The target is a bacterial ribosomal protein eL8/eL30/eS12/Gadd45 domain-containing protein.

Target sequence: MMGNQRISALRILGLAKRAGAVAAGTGSVRRAIQEGEALLILMAEDASSVQMNKIRNTNDDESIPRVTLGDRATLGSALGMAELSAVAVTRSSFADRLVEELLGSQGGCSTNALEA

Starting nanobody, numbered sequentially along the chain: EVQLVESGGGVVQPGGSLRLSCAASGFTFSKYSMSWVRQAPGKGPEWVSSILTTGSLALYADSVKGRFTISRDNSKNTLYLQMNSLRPEDTALYYCARDRLYIDPGHLEFNVPHSSQGTLVTVSS

In silico complex, binder last:
């Protein structure tokens, strides 16, 4: 069973879909990344490695945040659609709300310095 | 080549203010979330603040919340940190960095370019 933060995130995503603020499906997500419209990427936990790699290769500098949110059935259902491997959020008000919800009330996040 | 050039550091007394700037080049600045990171003498790097590309959302370390404000001007390829109510423990070399946000679990990864010099902030009486 998903935690309360993830249930609320799926609800917000449904609102975003109704407002025309999502790109649904791997192809649409990749186009949104390429066009500079994608602000947040949501992946299904059971997305195939092929689908995941398509998204990663398009977002190869990792500039757009990615998060896993539910399985394909859950992600599709939140949008009133069939199973989906990926969704992109394309409007900042929804993307900010989702990030806040998914990070929760933990007060921050861990950090690591990466060496080249 | 990615370049990030920090400026605006100096010596101030406790309770003082400074505004740091970071000039970015060699990449499409508006596509990246950006961080300020500091390194105090004898300590490892400490994340201070980030400003995300998802919108205007800013994140802060607990030690600076309410005192520091991160902002950016994408038209000038410039990142800022307004530091108010400075304390001696804010003394550090400050760097800006591109970052990547991972949400599950919440995690920021940042890279300071090898050529970055940072800008020194010293807070002392």
């Amino acid at each position: 069973m998903m935690g309360n933060q993830r249930i609320s995130a799926l609800r917000i995503l449904g609102l975003a879909k109704r407002a025309g603020a999502v790109a649904a499906g791997t192809g649409s997500v990749r186009r949104a990344i390429q066009e500079g419209e994608a602000l947040l990427i949501l992946m299904a936990e059971d997305a195939s490695s092929v689908q995941m790699n398509k998204i990663r290769n398009t977002n190869d500098d990792e500039s757009i945040p990615r998060v896993t949110l539910g399985d394909r059935a859950t992600l599709g259902s939140a949008l009133g659609m069939a199973e989906l491997s990926a969704v992109a959020v394309t409007r900042s008000s929804f993307a900010d709300r989702l990030v806040e919800e998914l990070l929760g009330s933990q007060g921050g996040c861990s950090t690591n310095a990466l060496e080249a | 080549e990615v370049q990030l050039v920090e400026s605006g550091g100096g010596v101030v007394q406790p309770g003082g203010s400074l505004r740091l700037s970071c000039a970015a080049s060699g990449f499409t600045f508006s596509k990246y979330s950006m961080s300020w990171v500091r390194q105090a003498p004898g300590k490892g790097p400490e994340w201070v603040s980030s400003i995300l590309t998802t919108g205007s959302l800013a994140l802060y370390a607990d030690s600076v919340k309410g005192r520091f404000t991160i902002s950016r001007d994408n038209s000038k390829n410039t990142l800022y940190l307004q530091m108010n109510s400075l304390r001696p423990e804010d003394t550090a070399l400050y760097y800006c960095a591109r970052d990547r946000l991972y949400i599950d679990p919440g995690h920021l990864e940042f890279n300071v370019p090898h050529s970055s010099q940072g800008t020194l902030v010293t807070v002392s009486s």

All structures and binding effects here are computed estimates that experiments would have to confirm.

## Round 1

Is Thr53→Met/Gly106→Tyr an upgrade over the starting design? No, it is predicted to be a large downgrade. The binder's Gly106 forms a backbone hydrogen bond with target Ser110, while its Thr53 only grazes the surface. The variant has no reliable pose, perhaps because tyrosine cannot fit where glycine does.

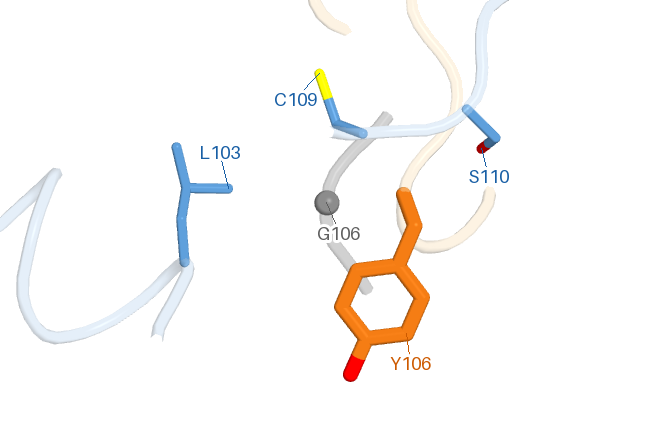
Gly106→Tyr is laid onto the earlier pose, with the old residue gray, the new one orange and target Leu103, Cys109 and Ser110 blue. These views use one predicted model apiece and draw its polar contacts as dashes; the text follows the consensus of the predictions, so the two can differ.

## Round 2

Is Ile103→Leu/Gly106→Lys deleterious to binding? Yes, severely so in the prediction. The binder's Ile103 normally nestles against target Val67, Leu102 and Leu103, but this variant cannot be placed with confidence. Since leucine is a conservative replacement, losing the glycine is the likelier cause.

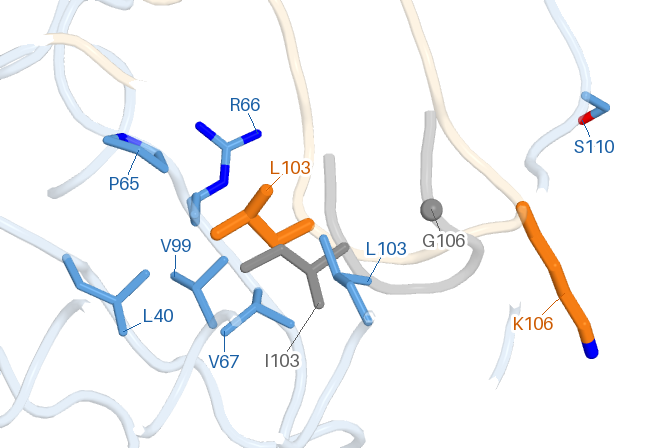
Ile103→Leu/Gly106→Lys is shown with target Val67, Val99, Leu103 and Ser110.

## Round 3

True or false: Ile103→Asn/His107→Ser would outperform the starting design? False, it is expected to underperform badly. No dependable pose remains. Asparagine brings a polar group to a hydrophobic patch, and serine replaces a histidine that hydrogen-bonds to target Asn112, so either swap could be responsible.

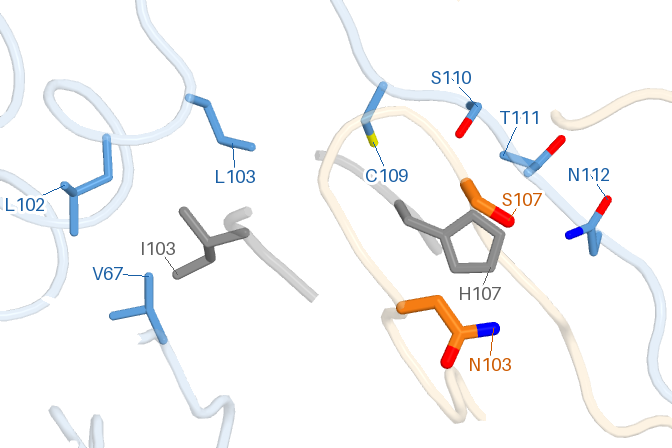
Ile103→Asn/His107→Ser is laid onto the earlier pose beside target Val67, Leu102, Leu103 and Asn112.

## Round 4

Would Asp104→Thr/Pro113→Lys help or hurt the interaction? It is predicted to help. Binder position 104 gives up a salt bridge to target Arg6, and position 113 has no steady contact before or after. The pose shifts, however: the binder's Leu101 and Ile103 now pair with the backbone of target Arg66, and its Tyr102 rests against that residue. These gains may outweigh the losses, which include hydrogen bonds to target Asp96 and Ser110. This becomes the working design.

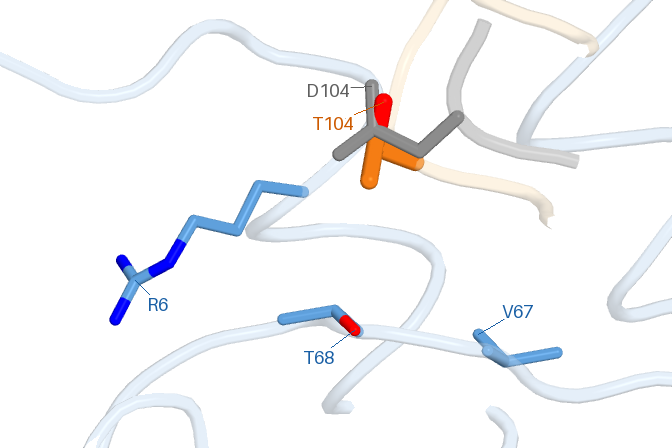
Asp104→Thr is shown with target Arg6, Val67 and Thr68.

## Round 5

Does Leu57→Asn/Phe110→Lys disrupt association with the target? Yes, modelled association weakens. Asparagine keeps leucine's contacts with target Asp96 and Val99, but lysine loses phenylalanine's packing against target Thr111 and Leu114. Both swaps remove hydrophobic surface, a plausible cost.

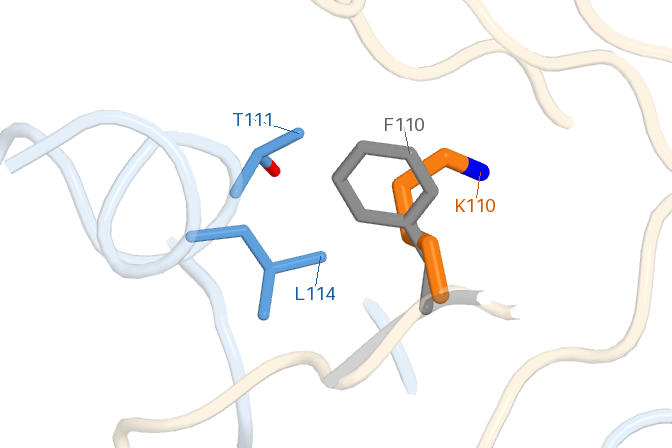
Phe110→Lys is shown with target Thr111 and Leu114.

## Round 6

Is Thr53→Ala/Pro105→Arg an upgrade over the working design? No, it is a predicted downgrade. Binder position 53 has no steady contact either way. The proline sits against target Arg6 and Leu102, whereas arginine merely brushes target Met2 and Glu45. The pose shifts and the binder's Gly106 loses its backbone bond to target Leu102, suggesting that proline helps shape this loop.

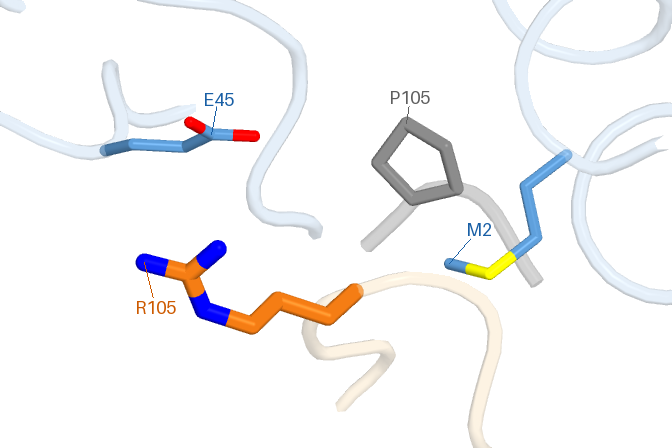
Pro105→Arg is shown near target Met2 and Glu45, with the old binder laid onto the new pose.

## Round 7

Is Thr53→Lys/Tyr102→Thr deleterious to binding? No, it is computed to be advantageous. The long lysine reaches where threonine does not, hydrogen-bonding to the backbone of target Ala38 and lying against target Leu39. That appears to outweigh losing the tyrosine's hydrogen bond to target Glu62 and its packing against target Arg66. Both swaps enter the working design.

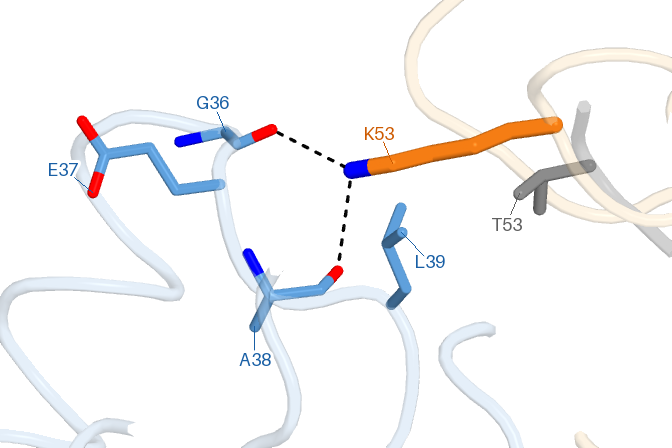
Thr53→Lys is shown with target Gly36, Glu37, Ala38 and Leu39.

## Round 8

True or false: Lys53→Arg/Phe110→Ile would outperform the working design? False, the two are predicted roughly to tie. Arginine keeps the bond to target Ala38 but not the packing against Leu39. Isoleucine preserves the backbone bonds to target Ser110 and Asn112 and adds contact with Cys109. Gains and losses seem to cancel, and neither swap is kept.

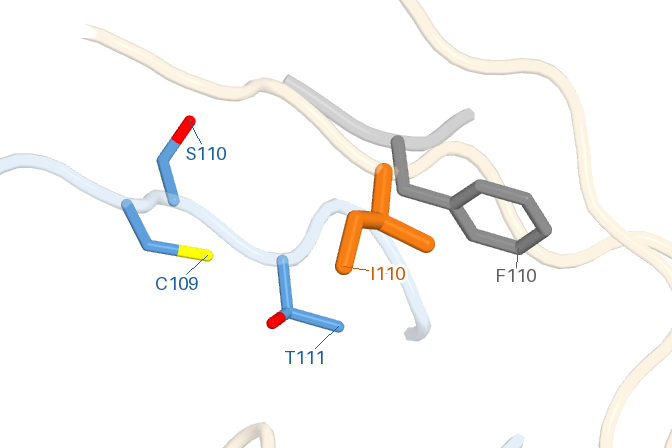
Phe110→Ile is shown with target Cys109, Ser110 and Thr111.

## Round 9

Would Ser33→Val/Thr54→Ile help or hurt the interaction? It is predicted to hurt a great deal. Valine makes firmer contact with target Pro65, while binder position 54 still only skims target Ser92. Some packing against target Arg66 and Leu114 disappears elsewhere, but the contacts do not explain so large a drop.

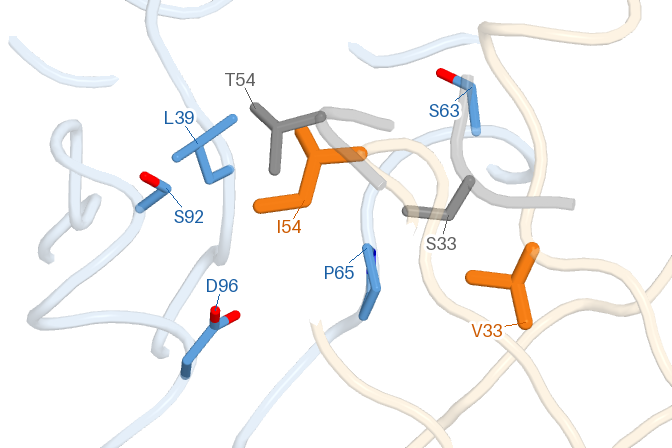
Ser33→Val/Thr54→Ile is shown with target Ser63, Pro65, Ser92 and Asp96.

## Round 10

Does Leu101→Trp/Val112→Ile disrupt association? Yes, predicted association suffers. Tryptophan retains leucine's contacts with target Pro65 and Arg66. Isoleucine, however, loses valine's backbone bonds to target Asn112 and Leu114 and its snug fit against Ala113. The extra bulk may pry the paired backbones apart.

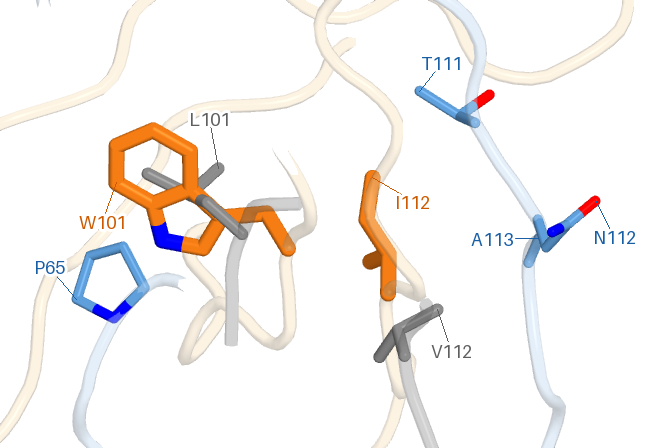
Leu101→Trp/Val112→Ile is shown with target Pro65, Thr111, Asn112 and Ala113.

## Round 11

Is Arg100→Ser/Pro105→Gly an upgrade for binding? No, it is a steep computed downgrade. Serine removes a positive charge near target Arg56 and Arg66, but also sacrifices packing against target Ser63, Ile64 and Arg66. Glycine loses proline's contacts with target Arg6 and Leu102, and the binder's Ile103 and Gly106 also release that leucine. A floppier loop may be to blame.

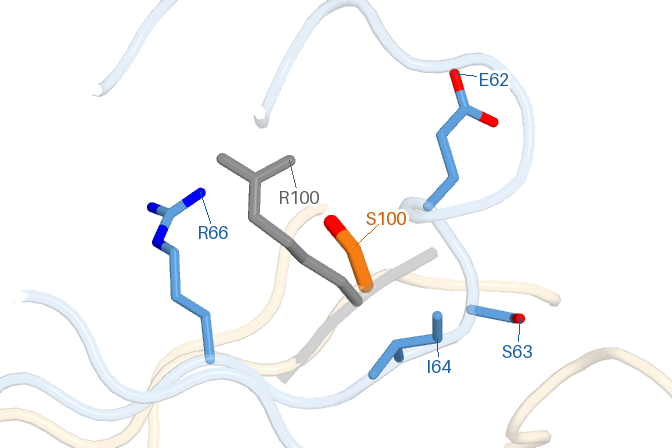
Arg100→Ser is shown with target Glu62, Ser63, Ile64 and Arg66.

## Round 12

Is Tyr32→His/Glu109→Asp deleterious to binding? Yes, it is predicted to be. Histidine keeps tyrosine's contact with target Ser63 but loses Asp61, and the shorter acid hydrogen-bonds to target Ser110 instead of Asn112. Reduced reach at either position could account for the decline.

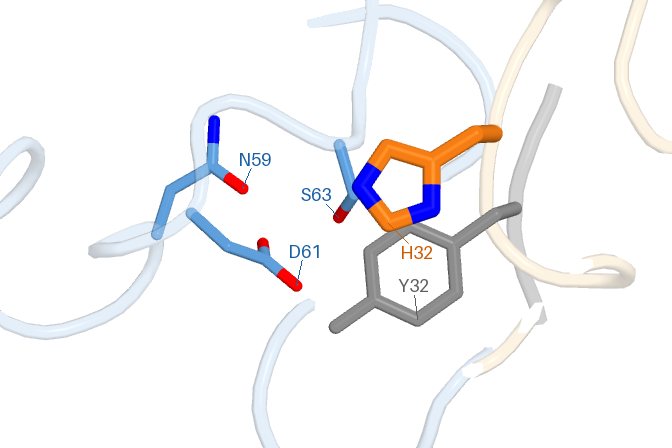
Tyr32→His is shown with target Asn59, Asp61 and Ser63.

## Round 13

True or false: Ser33→Thr/Thr102→Tyr would outperform the working design? True, and by a wide predicted margin. The binder's Thr33 hydrogen-bonds through its backbone to target Ser63, which serine only grazes. The restored tyrosine again leans on target Arg66, a favorable pairing of aromatic ring and cation, and the binder's Lys113 now meets target Ala116. The credit cannot be divided, and both swaps are carried forward.

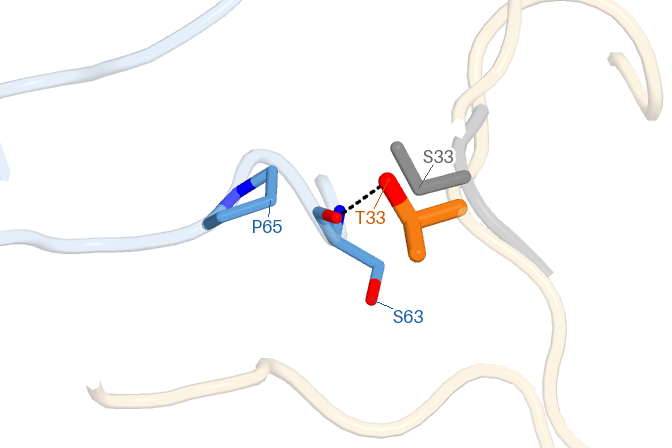
Ser33→Thr is shown with target Ser63 and Pro65.

## Round 14

Would Thr104→Ile/Gly106→Val help or hurt the interaction? It is expected to hurt severely. The threonine makes only glancing contact, but the glycine bonds to the backbones of target Leu102 and Gly108. No trustworthy pose survives, possibly because branched valine cannot adopt glycine's backbone shape.

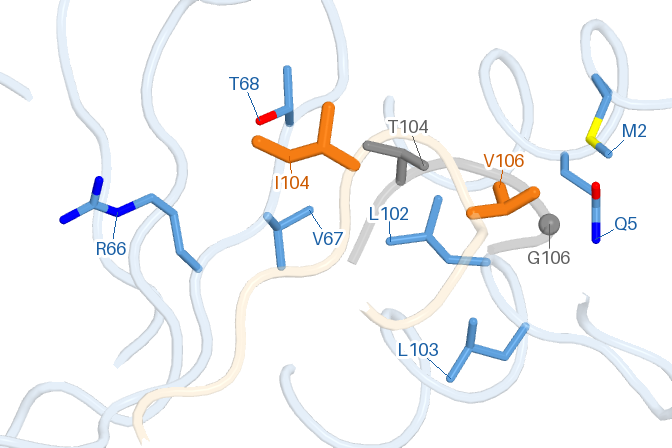
Thr104→Ile/Gly106→Val is laid onto the earlier pose near target Thr68, Leu102 and Leu103.

## Round 15

Does Leu52→Phe/Arg100→Ser disrupt association? Yes, computed association is weaker. Phenylalanine gains packing against target Pro65 and Val99, and serine keeps arginine's hydrogen bond to the backbone of target Glu62, so the local contacts do not explain it. The cost may lie elsewhere, as the binder's Lys53 and Lys113 lose contact with target Leu39 and Ala116, respectively.

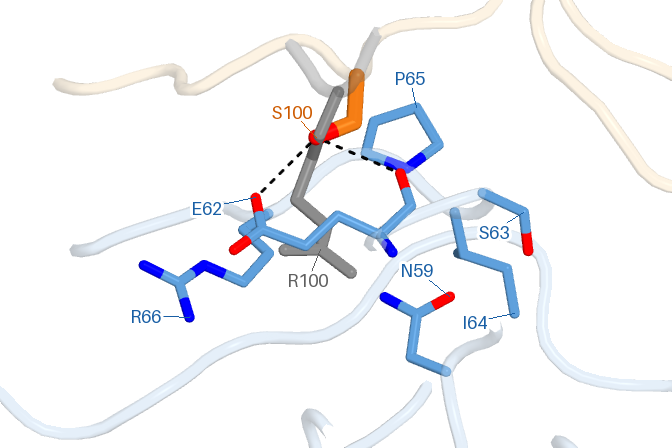
Arg100→Ser is shown with target Glu62, Ser63, Pro65 and Arg66.

## Round 16

Is Tyr102→Pro/Lys113→Asn an upgrade over the working design? No, it is a major predicted downgrade. The swaps replace side chains touching target Arg66 and Ala116, and the pose becomes uncertain. Proline may distort the stretch between the binder's Leu101 and Ile103, both of which bond to the target's backbone.

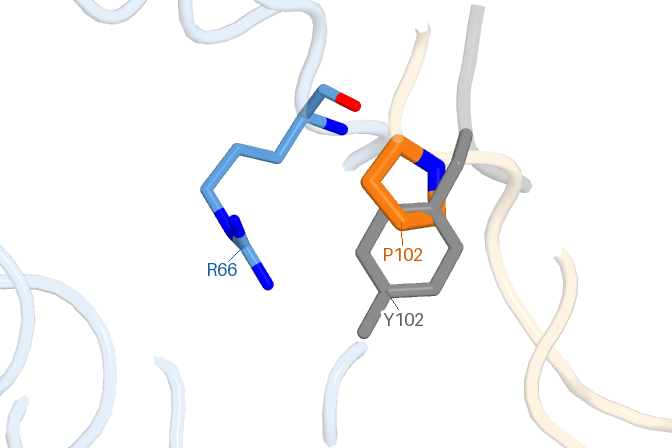
Tyr102→Pro is shown with target Arg66.

## What this target wants

The best design overall comes from round 13 and is predicted to bind far better than the start. It carries Ser33→Thr/Thr53→Lys/Asp104→Thr/Pro113→Lys, with the original Tyr102 restored.

Final sequence: EVQLVESGGGVVQPGGSLRLSCAASGFTFSKYTMSWVRQAPGKGPEWVSSILKTGSLALYADSVKGRFTISRDNSKNTLYLQMNSLRPEDTALYYCARDRLYITPGHLEFNVKHSSQGTLVTVSS

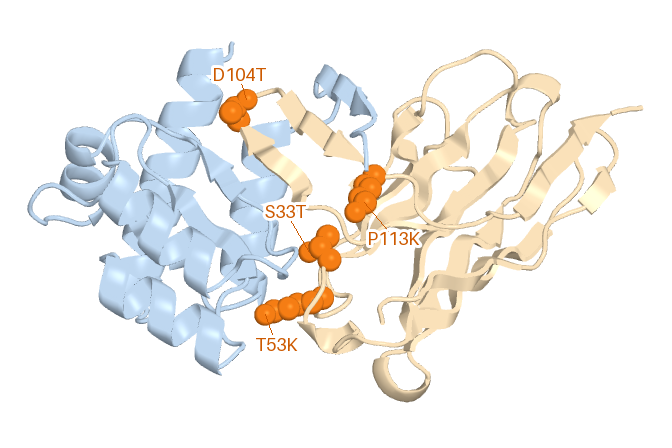
The final complex shows the target in pale blue and the binder in pale orange, with side chains that differ from the start as orange spheres.

The predictions favor a binder whose long loop pairs with the target's backbone in two places. Binder residues 101 and 103 bond to the target strand at Arg66 and Thr68, while binder residues 106, 108, 110 and 112 follow the target from Gly108 to Leu114. Within that loop, the preferred side chains are a long Arg100, an aromatic Tyr102, a hydrophobic Ile103, a neutral Thr104, a rigid Pro105 and a compact Val112. Position 110 appears to accept either phenylalanine or isoleucine. Outside the loop, the predictions favor the binder's Tyr32 and Thr33 beside target Ser63, and a long, basic residue at binder position 53 to reach target Ala38.

The clearest thing to avoid is replacing the binder's Gly106, since every variant that does so lacks a reliable pose. The predictions also disfavor designs with serine at binder position 100, proline at 102, asparagine at 103 or lysine at 110, and those that lose Pro105. Because all swaps come in pairs, each single-position preference remains an inference.